Side-chain variation in a minibinder against Variovorax cellulose synthase

The starting design is a helical minibinder of 85 residues that lies across helices, strands and loops of its target, a cellulose synthase from Variovorax, whose sequence here may represent a single domain. However plausible they seem, all the structures and binding effects described are computed rather than measured.

Target sequence: METGATFIDYYDKKSCSSQWLEFNRGMAAELSAGLPPEDLRQLFCRVGQHFAQALPIPPCRTLEELQDRFNEHWDRIDWGFTVLSEESDGVAITHACSPIAMAFGPETTGWSVGFFEGVYQAWFDSQRMPASLRVQALKTAAAQGEPRVDLRLSKVAA

Starting binder sequence: MSKEEVVEEHYGILSEIIDDLMSHPEEFDSLDSRKKLKNAYYKLKIAYEDGSISKMQEVAEELKDNHPLSDEQIEKLEYIINYKN

Folding the sequences together gives this model.
């Protein structure tokens, strides 16, 4: 039976323009050969901060409103979407349909997720949130093959 | 019905409709239409993980608004959309 897996695979392979795909992967390979993963994660975090500065978020009153404002940006550039869920001591951030693993290679996700850490940190910093809250990507596995990044906004553990 | 039973029922209905839409790829003439269906697929997975009736209702609204559906499928989506939690 032809299933959602066939369509999902097709769409995922088109999530990075062929104009840029091999360039991005070549750049990632060279960076990986020359820099430690923690430095690459911080580099991508700074890229995410620049991205967020270019795409500002207005003051929001609710997480639902904030999610909608995030998704106006993501939908416009075809970078997937955000789901925010309130937790007792933080906010769960799910970024679905991310192009980043296809764009740089699935082997880079350990450090390329730093981009989303930077974007979301800058966006939340622009809101009236306690300054002690930090965005960190989680290692939770999505279903096999899903282009998904799970992050959490919470207080930094000591 | 328990909240868990409602979640399972709504997930089953939405999954069936999404699978049907994905089984007819020749009916998608635009990248935008395919993107919306892929987004609905992943939104449903997240809604199910969260056990969220309201997020499942959002998926139902998106499917109804964005895709060609049979009268039977529309009726099923409206059942989900109009469910009072």
């Amino acid at each position: 039976m032809e299933t959602g897996a066939t369509f999902i695979d097709y769409y995922d392979k088109k999530s990075c323009s062929s104009q840029w795909l091999e360039f991005n992967r070549g750049m990632a390979a060279e960076l990986s050969a020359g820099l430690p993963p923690e430095d690459l994660r911080q580099l991508f975090c700074r890229v995410g901060q620049h991205f967020a500065q270019a795409l500002p978020i207005p003051p929001c009153r609710t997480l639902e409103e904030l999610q909608d404002r995030f998704n106006e940006h993501w939908d416009r550039i075809d970078w997937g979407f955000t789901v925010l869920s309130e937790e007792s001591d933080g906010v769960a951030i799910t970024h679905a349909c991310s192009p980043i693993a296809m764009a740089f290679g699935p082997e880079t996700t350990g450090w390329s997720v730093g981009f989303f850490e930077g974007v979301y940190q800058a966006w939340f910093d622009s809101q009236r949130m306690p300054a002690s809250l930090r965005v960190q990507a989680l290692k939770t596995a999505a279903a096999q093959g899903e282009p998904r990044v799970d992050l959490r906004l919470s207080k930094v553990a000591a | 019905m328990s909240k868990e039973e409602v979640v399972e029922e709504h997930y089953g209905i939405l999954s069936e409709i999404i699978d049907d839409l994905m089984s007819h790829p020749e009916e998608f003439d635009s990248l935008d239409s395919r993107k919306k269906l892929k987004n609905a697929y992943y939104k449903l997975k997240i809604a199910y993980e969260d056990g969220s009736i309201s997020k499942m209702q959002e998926v139902a609204e998106e499917l109804k608004d964005n895709h060609p559906l049979s009268d039977e499928q529309i009726e099923k989506l409206e059942y989900i959309i109009n469910y009072k939690n």

The binder's second helix supplies most of the interface. Its early turns meet the target's Tyr10, Tyr11 and Asp75, its middle covers Ile8, Phe81 and Cys97, and its far end reaches Glu146 and Arg148, with binder Ile46 resting on target Phe81, Val83 and Thr94. On one flank, binder Met22 and Phe28 touch target Phe7; on the other, the third helix meets the target strand bearing Ser85. Each design is built on, and compared with, the best so far, called the reference.

The first design combines Asn39→Val, Lys43→Thr and Lys55→Phe. Asn39 and Lys43, in the second helix, both rest on target Phe81, while Lys55, in the third, touches target Val83 and hydrogen-bonds to Ser85. The variant is predicted to bind far worse and is set aside. It has no reliable placement on the target. Branching near the backbone may make valine and threonine poor fits for the helix, and phenylalanine cannot keep the hydrogen bond, but no swap can be blamed individually.

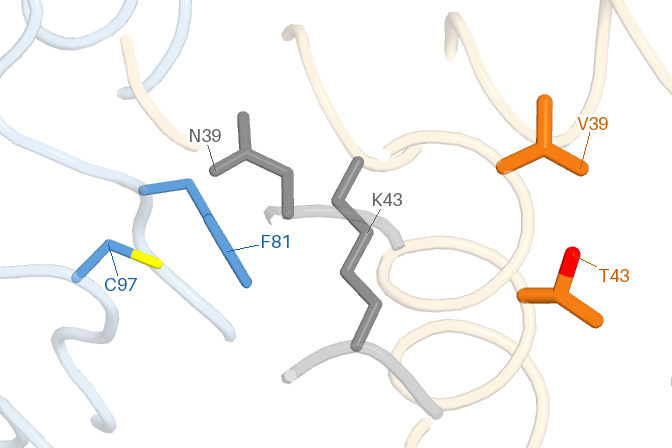
Asn39→Val and Lys43→Thr are overlaid on the earlier design's pose, with old side chains in gray, new ones in orange and target Phe81 and Cys97 in blue. These views use one predicted model apiece and draw its polar contacts as dashes; the description keeps to bonds found in a majority of the models.

The next design carries Tyr42→Met, Asp50→Gln and Lys55→Arg. Tyr42, midway along the second helix, contacts target Ile8, Phe81, Cys97, Glu146 and Pro147; Asp50 only grazes target Ser85, the hydrogen-bond partner of Lys55. Together the swaps are predicted to boost binding, and all three enter the reference. Met42 lies against target Phe81, Ala96, Cys97, Glu146 and Arg148. Gln50 and Arg55 both hydrogen-bond to Ser85, and Arg55 also bonds to the backbone of target Leu84. A flexible, nonpolar center and a better polar hold on the strand could each contribute.

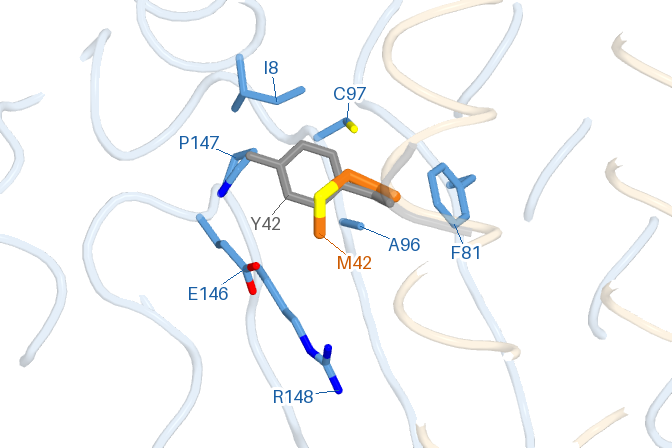
Tyr42→Met is shown among target Ile8, Phe81, Ala96, Cys97 and Arg148.

Met42→Asp then alters, on its own, the residue covering target Phe81, Ala96 and Cys97. This swap is expected to hurt severely, so methionine stays. No dependable bound arrangement emerges. A short carboxylate would probably have to shed its water against a largely nonpolar surface, close to the negative charge of target Glu146.

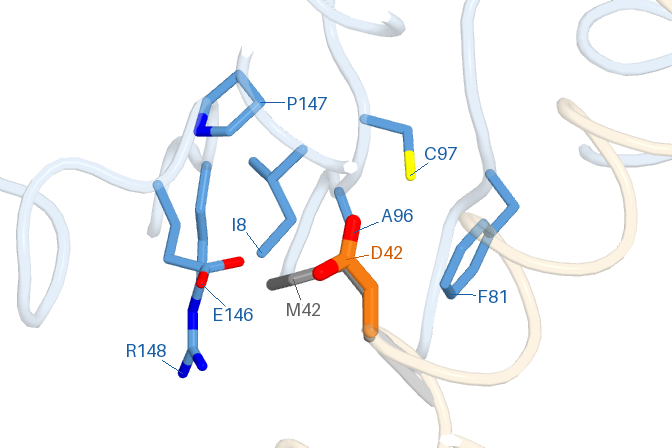
Met42→Asp appears with target Phe81, Ala96, Cys97 and Glu146.

Lys38→Tyr replaces a second-helix residue that lies on target Ile8, Tyr11 and Cys97. Predicted binding is essentially unchanged, and the reference keeps lysine. The tyrosine touches Ile8 and Cys97, leaves Tyr11 and adds target Phe7 and Pro147, apparently trading one set of contacts for another of similar worth.

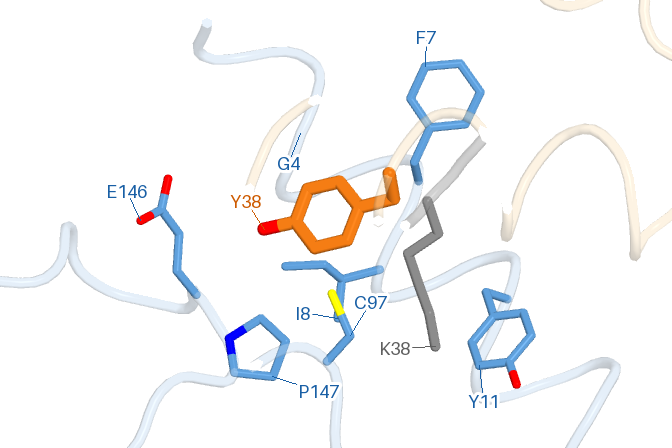
Lys38→Tyr is drawn beside target Phe7, Ile8, Tyr11, Cys97 and Pro147.

At the far end of that helix, Gln50→Tyr exchanges the amide that hydrogen-bonds to target Ser85 for a ring. The design is predicted to bind about as well and is not adopted. Tyr50 rests against Ser85, although neither it nor binder Arg55 now hydrogen-bonds to that serine. The added packing may offset the missing bonds.

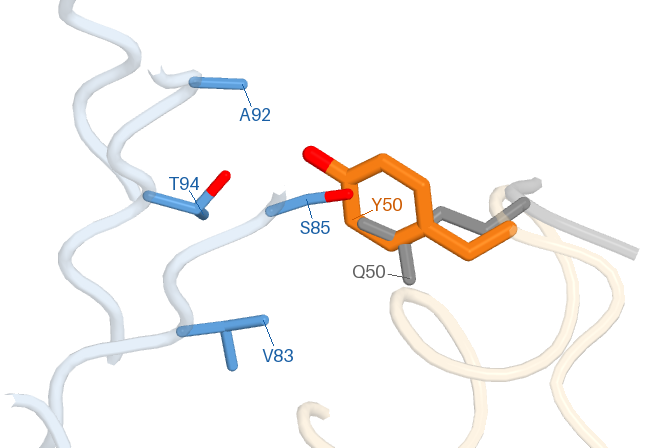
Gln50→Tyr is shown with target Val83, Ser85, Ala92 and Thr94.

Gln50→Leu replaces the same partner of target Ser85 with an aliphatic side chain. The swap is predicted to diminish binding, and glutamine remains. Leu50 scarcely reaches target Val83 and Ser85, and binder Arg55 again loses its bond to the serine. Since tyrosine gives up the same bonds without a predicted cost, leucine's likely shortcoming is that it offers little packing in return.

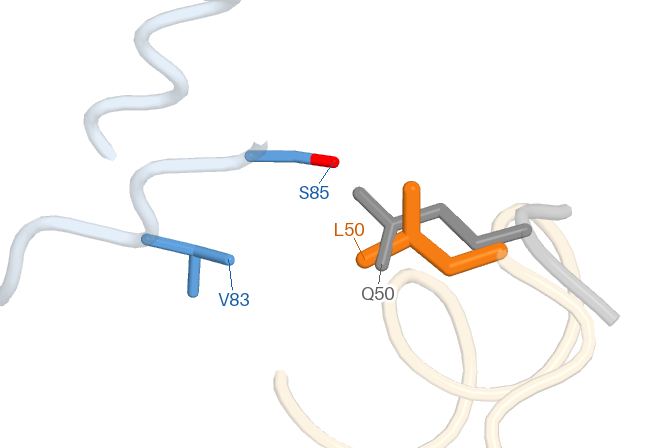
Gln50→Leu appears next to target Val83 and Ser85.

In the following design, Glu49→Met changes the second-helix residue that forms a salt bridge with target Arg148. Much worse binding is predicted, and glutamate is retained. The complex cannot be modelled with confidence, so the new contacts are unknown. A neutral side chain cannot replace the charge pair, which suggests that the bridge helps locate this end of the helix.

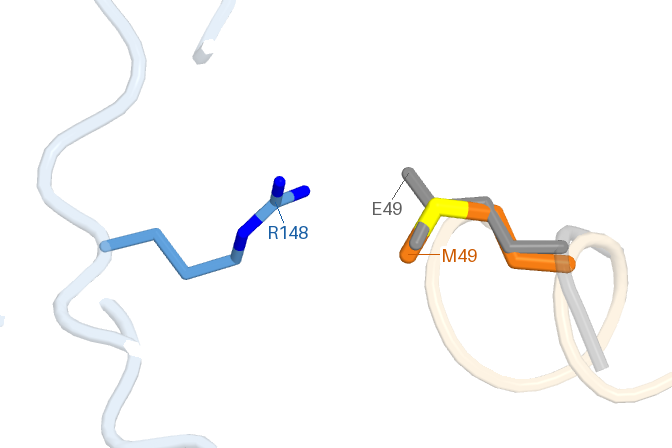
Glu49→Met is drawn with target Arg148.

Arg34→Met falls early in the second helix, where the reference's arginine leans on target Tyr11. This design is predicted to bind better and becomes the reference. Met34 contacts target Phe7, Tyr10 and Tyr11, and Pro25 in the binder's neighboring loop now touches Phe7 and Tyr10, though contact with target Met1 is lost. A flexible, uncharged side chain probably nestles among these aromatic rings more easily than a strongly hydrated arginine.

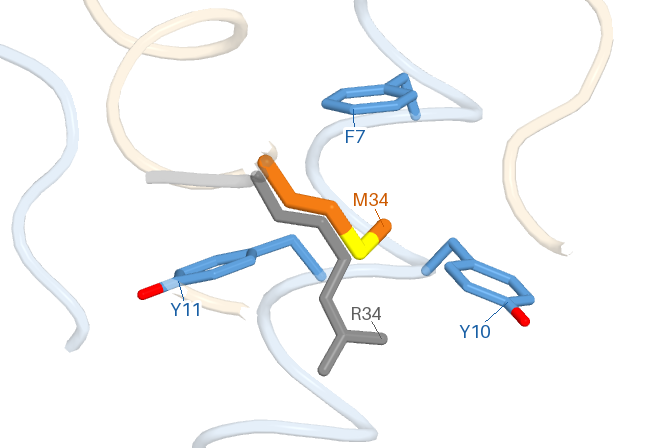
Arg34→Met is shown against target Phe7, Tyr10 and Tyr11.

Met22→Phe, Glu26→Asp and Met42→Leu come together next. Met22, in the first helix, touches target Thr3, Gly4 and Phe7; Glu26, in the loop, brushes Tyr10; and Met42 now spans Ile8, Phe81, Ala96, Cys97, Pro147 and Arg148. The combination is expected to hurt greatly and is dropped. Phe22 keeps the same partners, Asp26 has no lasting contact, and Leu42 holds only target Phe81, Ala96 and Cys97. Leucine's shorter reach is a plausible cause, though the other swaps may share in the loss.

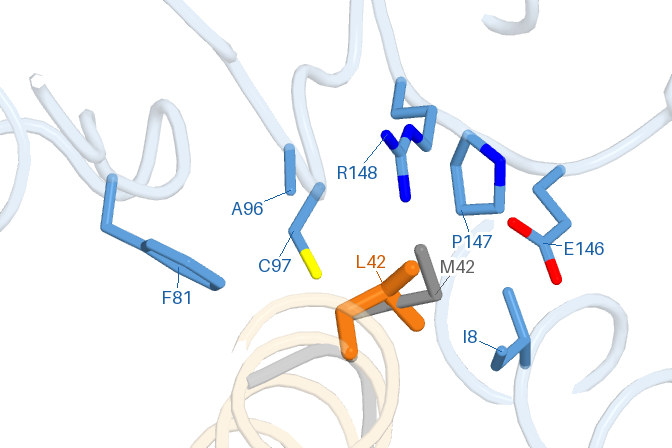
Met42→Leu appears amid target Ile8, Phe81, Ala96, Cys97, Pro147 and Arg148.

Another design joins Phe28→Met, Asn39→Gln and Met42→His. The loop residue Phe28 rests on target Phe7, Asn39 on Phe81, and Met42 on the patch around Phe81 and Cys97. It is predicted to bind far worse, leaving the reference as it is. Met28 nearly loses Phe7, Gln39 stays on Phe81, and His42 keeps only target Ile8, Phe81 and Cys97. Thinner packing at the loop and a polar ring in the nonpolar center may both be costly.

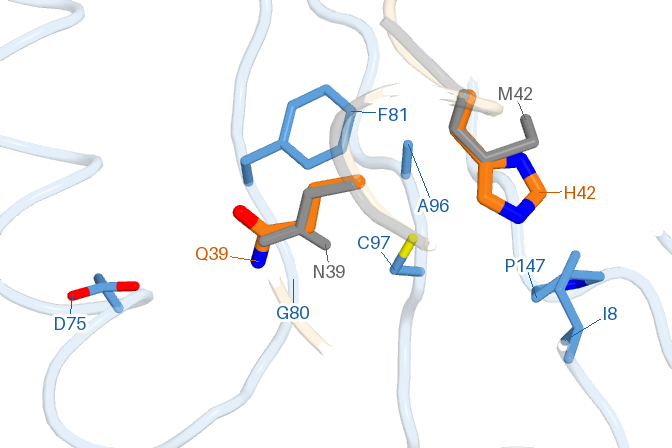
Met42→His and Asn39→Gln are shown with target Ile8, Phe81, Ala96 and Cys97.

Asn39→Ser, Lys43→Met and Lys45→Arg alter the two residues flanking target Phe81 and the lysine that lies against and salt-bridges target Glu146. These swaps are predicted to diminish binding sharply, and none is kept. Ser39 and Met43 still touch Phe81, Met43 adds target Val83, and Arg45 preserves the bridge. Elsewhere, binder Arg55 loses its bond to target Ser85, and binder Lys38 moves its salt bridge from target Asp78 to Asp12. Such modest changes do not readily explain so large a drop.

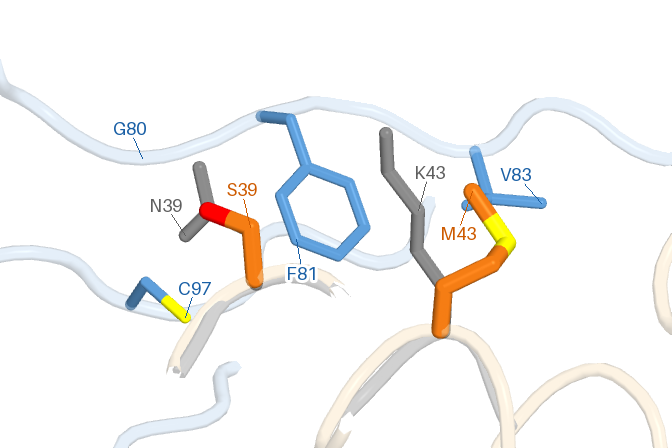
Asn39→Ser and Lys43→Met are drawn near target Gly80, Phe81, Val83 and Cys97.

On the third helix, Arg55→Ile replaces the residue that hydrogen-bonds to target Ser85 and the Leu84 backbone. The design is predicted to bind worse, so arginine stays. Ile55 makes only glancing contact with target Val83. The exposed polar groups of this strand seem to call for a long hydrogen-bond donor, and isoleucine's side chain is short and nonpolar.

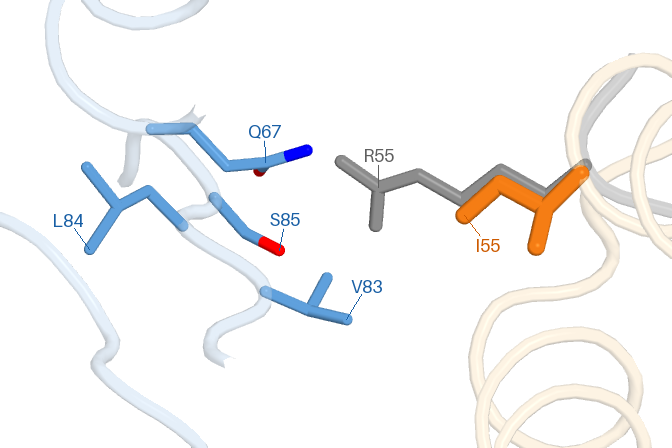
Arg55→Ile appears alongside target Gln67, Val83, Leu84 and Ser85.

Asp19→Asn neutralizes a first-helix residue that just brushes target Thr3. The swap is expected neither to help nor to hurt appreciably, and is not carried forward. Asn19 only skims target Met1 and Thr3, so the position is probably too peripheral for its charge to matter much.

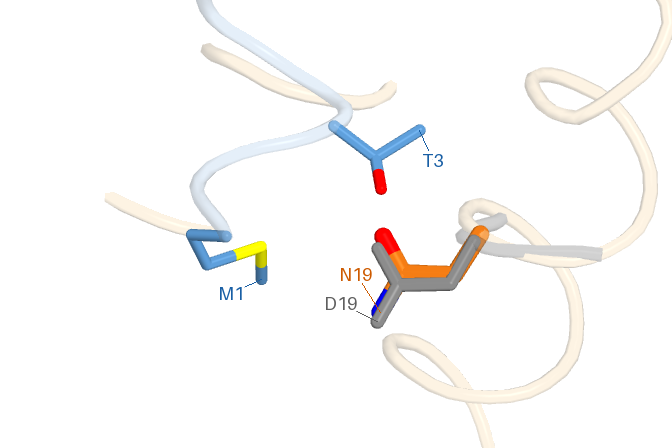
Asp19→Asn is shown with target Met1 and Thr3.

Lys35→Arg, Lys38→Leu and Met42→Glu run along the second helix. Lys35 touches target Tyr11 and Asp78 and holds Asp75 by a salt bridge and a hydrogen bond to its backbone. Lys38 touches target Phe7, Tyr11 and Cys97 and pairs with Asp78, while Met42 covers the central patch. The set is predicted to bind much worse and is discarded. Arg35 pairs with Asp78 but releases Asp75, Leu38 packs without a salt bridge, and Glu42 brings its charge close to target Glu146. Repulsion there would agree with the aspartate result, although the lost lysine interactions may also count.

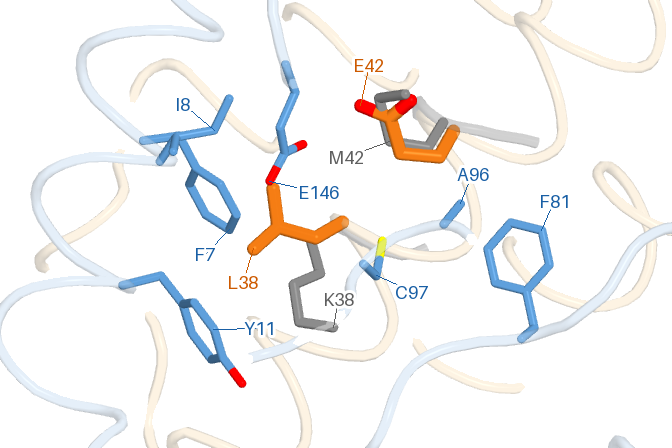
Met42→Glu and Lys38→Leu are drawn among target Phe7, Tyr11, Phe81, Cys97 and Glu146.

Leu37→Ile shifts the branch point of a second-helix side chain resting on target Phe7. Predicted binding holds steady, and leucine is retained. Ile37 touches the same ring, which suggests that either aliphatic shape serves.

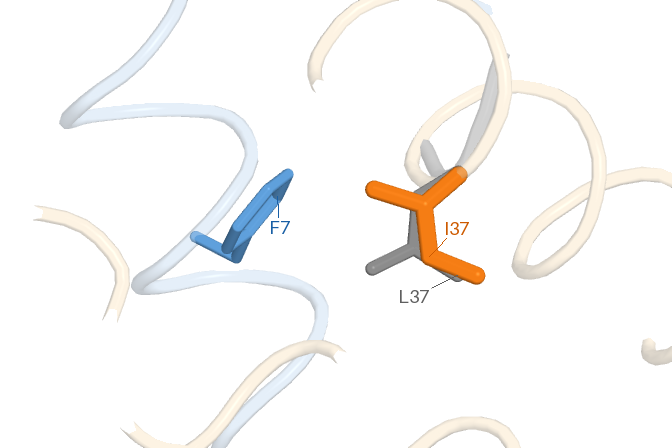
Leu37→Ile appears beside target Phe7.

A further design combines Phe28→Leu, Tyr41→Arg and Glu49→Asp. Phe28 contacts target Phe7, Tyr41 in the second helix covers target Gly4 and Ile8, and Glu49 pairs with Arg148 while lying near Glu146. The swaps are expected to hurt and are left behind. Leu28 still meets Phe7 and Asp49 keeps the bridge, but Arg41 loses Ile8, and binder Met22 leaves target Thr3 and Gly4. Looser packing on this target helix may be responsible, though no swap is isolated.

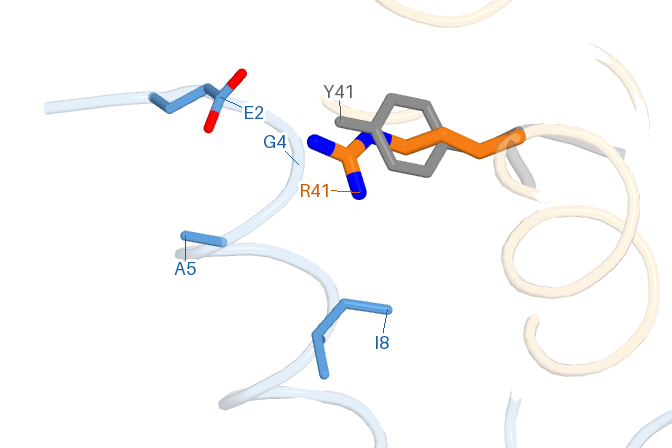
Tyr41→Arg is shown near target Glu2, Gly4, Ala5 and Ile8.

Near the start of the second helix, Leu31→Glu puts a charge where leucine lies against target Tyr11 and Lys14. The change is predicted to diminish binding, and the reference stands. Glu31 hardly engages Tyr11, Lys14 or target Ser15, and forms no salt bridge with the lysine. This site appears to reward nonpolar packing more than a complementary charge.

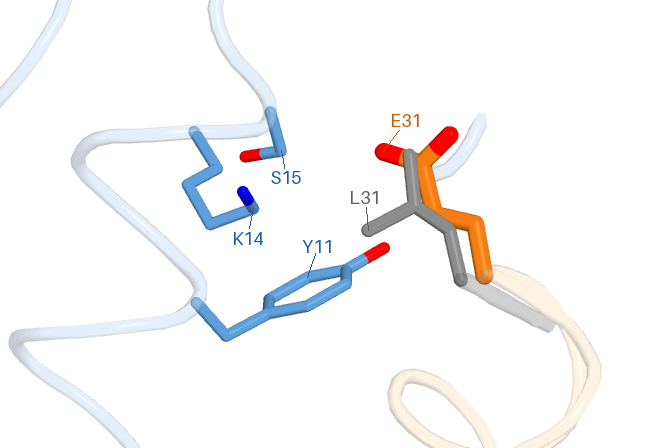
Leu31→Glu is drawn with target Tyr11, Lys14 and Ser15.

Leu31→Val offers target Tyr11 and Lys14 a smaller nonpolar residue in place of the same leucine. It too is predicted to bind worse and is not kept. Val31 touches Tyr11 but no longer reaches Lys14, implying that length matters here as well as hydrophobicity.

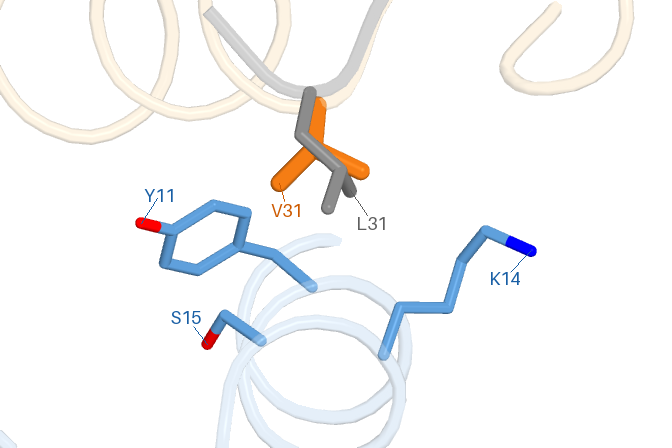
Leu31→Val appears with target Tyr11, Lys14 and Ser15.

The best design overall carries Arg34→Met, Tyr42→Met, Asp50→Gln and Lys55→Arg. It is predicted to bind far better than the start, and its interface is modelled with confidence.

Final binder sequence: MSKEEVVEEHYGILSEIIDDLMSHPEEFDSLDSMKKLKNAYMKLKIAYEQGSISRMQEVAEELKDNHPLSDEQIEKLEYIINYKN

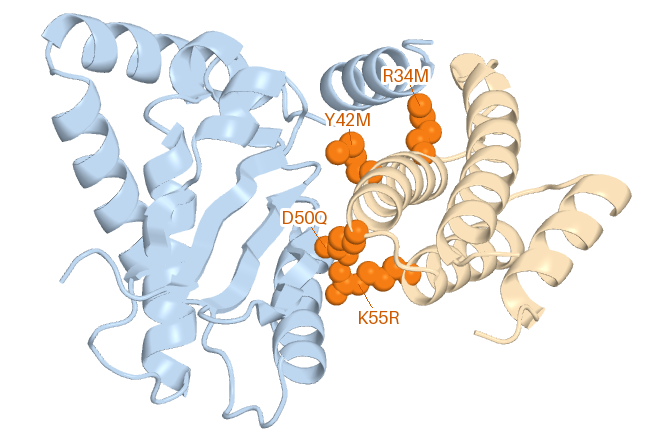
The whole final complex shows the target in pale blue and the binder in pale orange, with orange spheres marking side chains that differ from the start.

The predictions favor a helix with a nonpolar contact face and polar anchors around it. Binder Met34 suits the target's Phe7, Tyr10 and Tyr11, supported by a nonpolar residue of leucine's reach at binder position 31. Binder Met42 and Ile46 cover the region around target Phe81, although methionine's advantage over tyrosine at position 42 is never isolated. Among the anchors, single swaps support an acid at binder position 49 facing target Arg148, a long donor at 55 for target Leu84 and Ser85, and a residue at 50 that bonds to or packs against that serine. Binder Lys35, Lys38 and Lys45 pair with target Asp75, Asp78 and Glu146, but their individual value is less certain, and positions 19, 37 and 38 each tolerate a swap.

The predictions disfavor an acid at binder position 42, a smaller or acidic residue at 31, and nonpolar replacements that abandon the anchors at 49, 50 and 55. Leucine or histidine at 42 and changes at 39 and 43 also warrant caution, though the evidence against them comes only from combined swaps.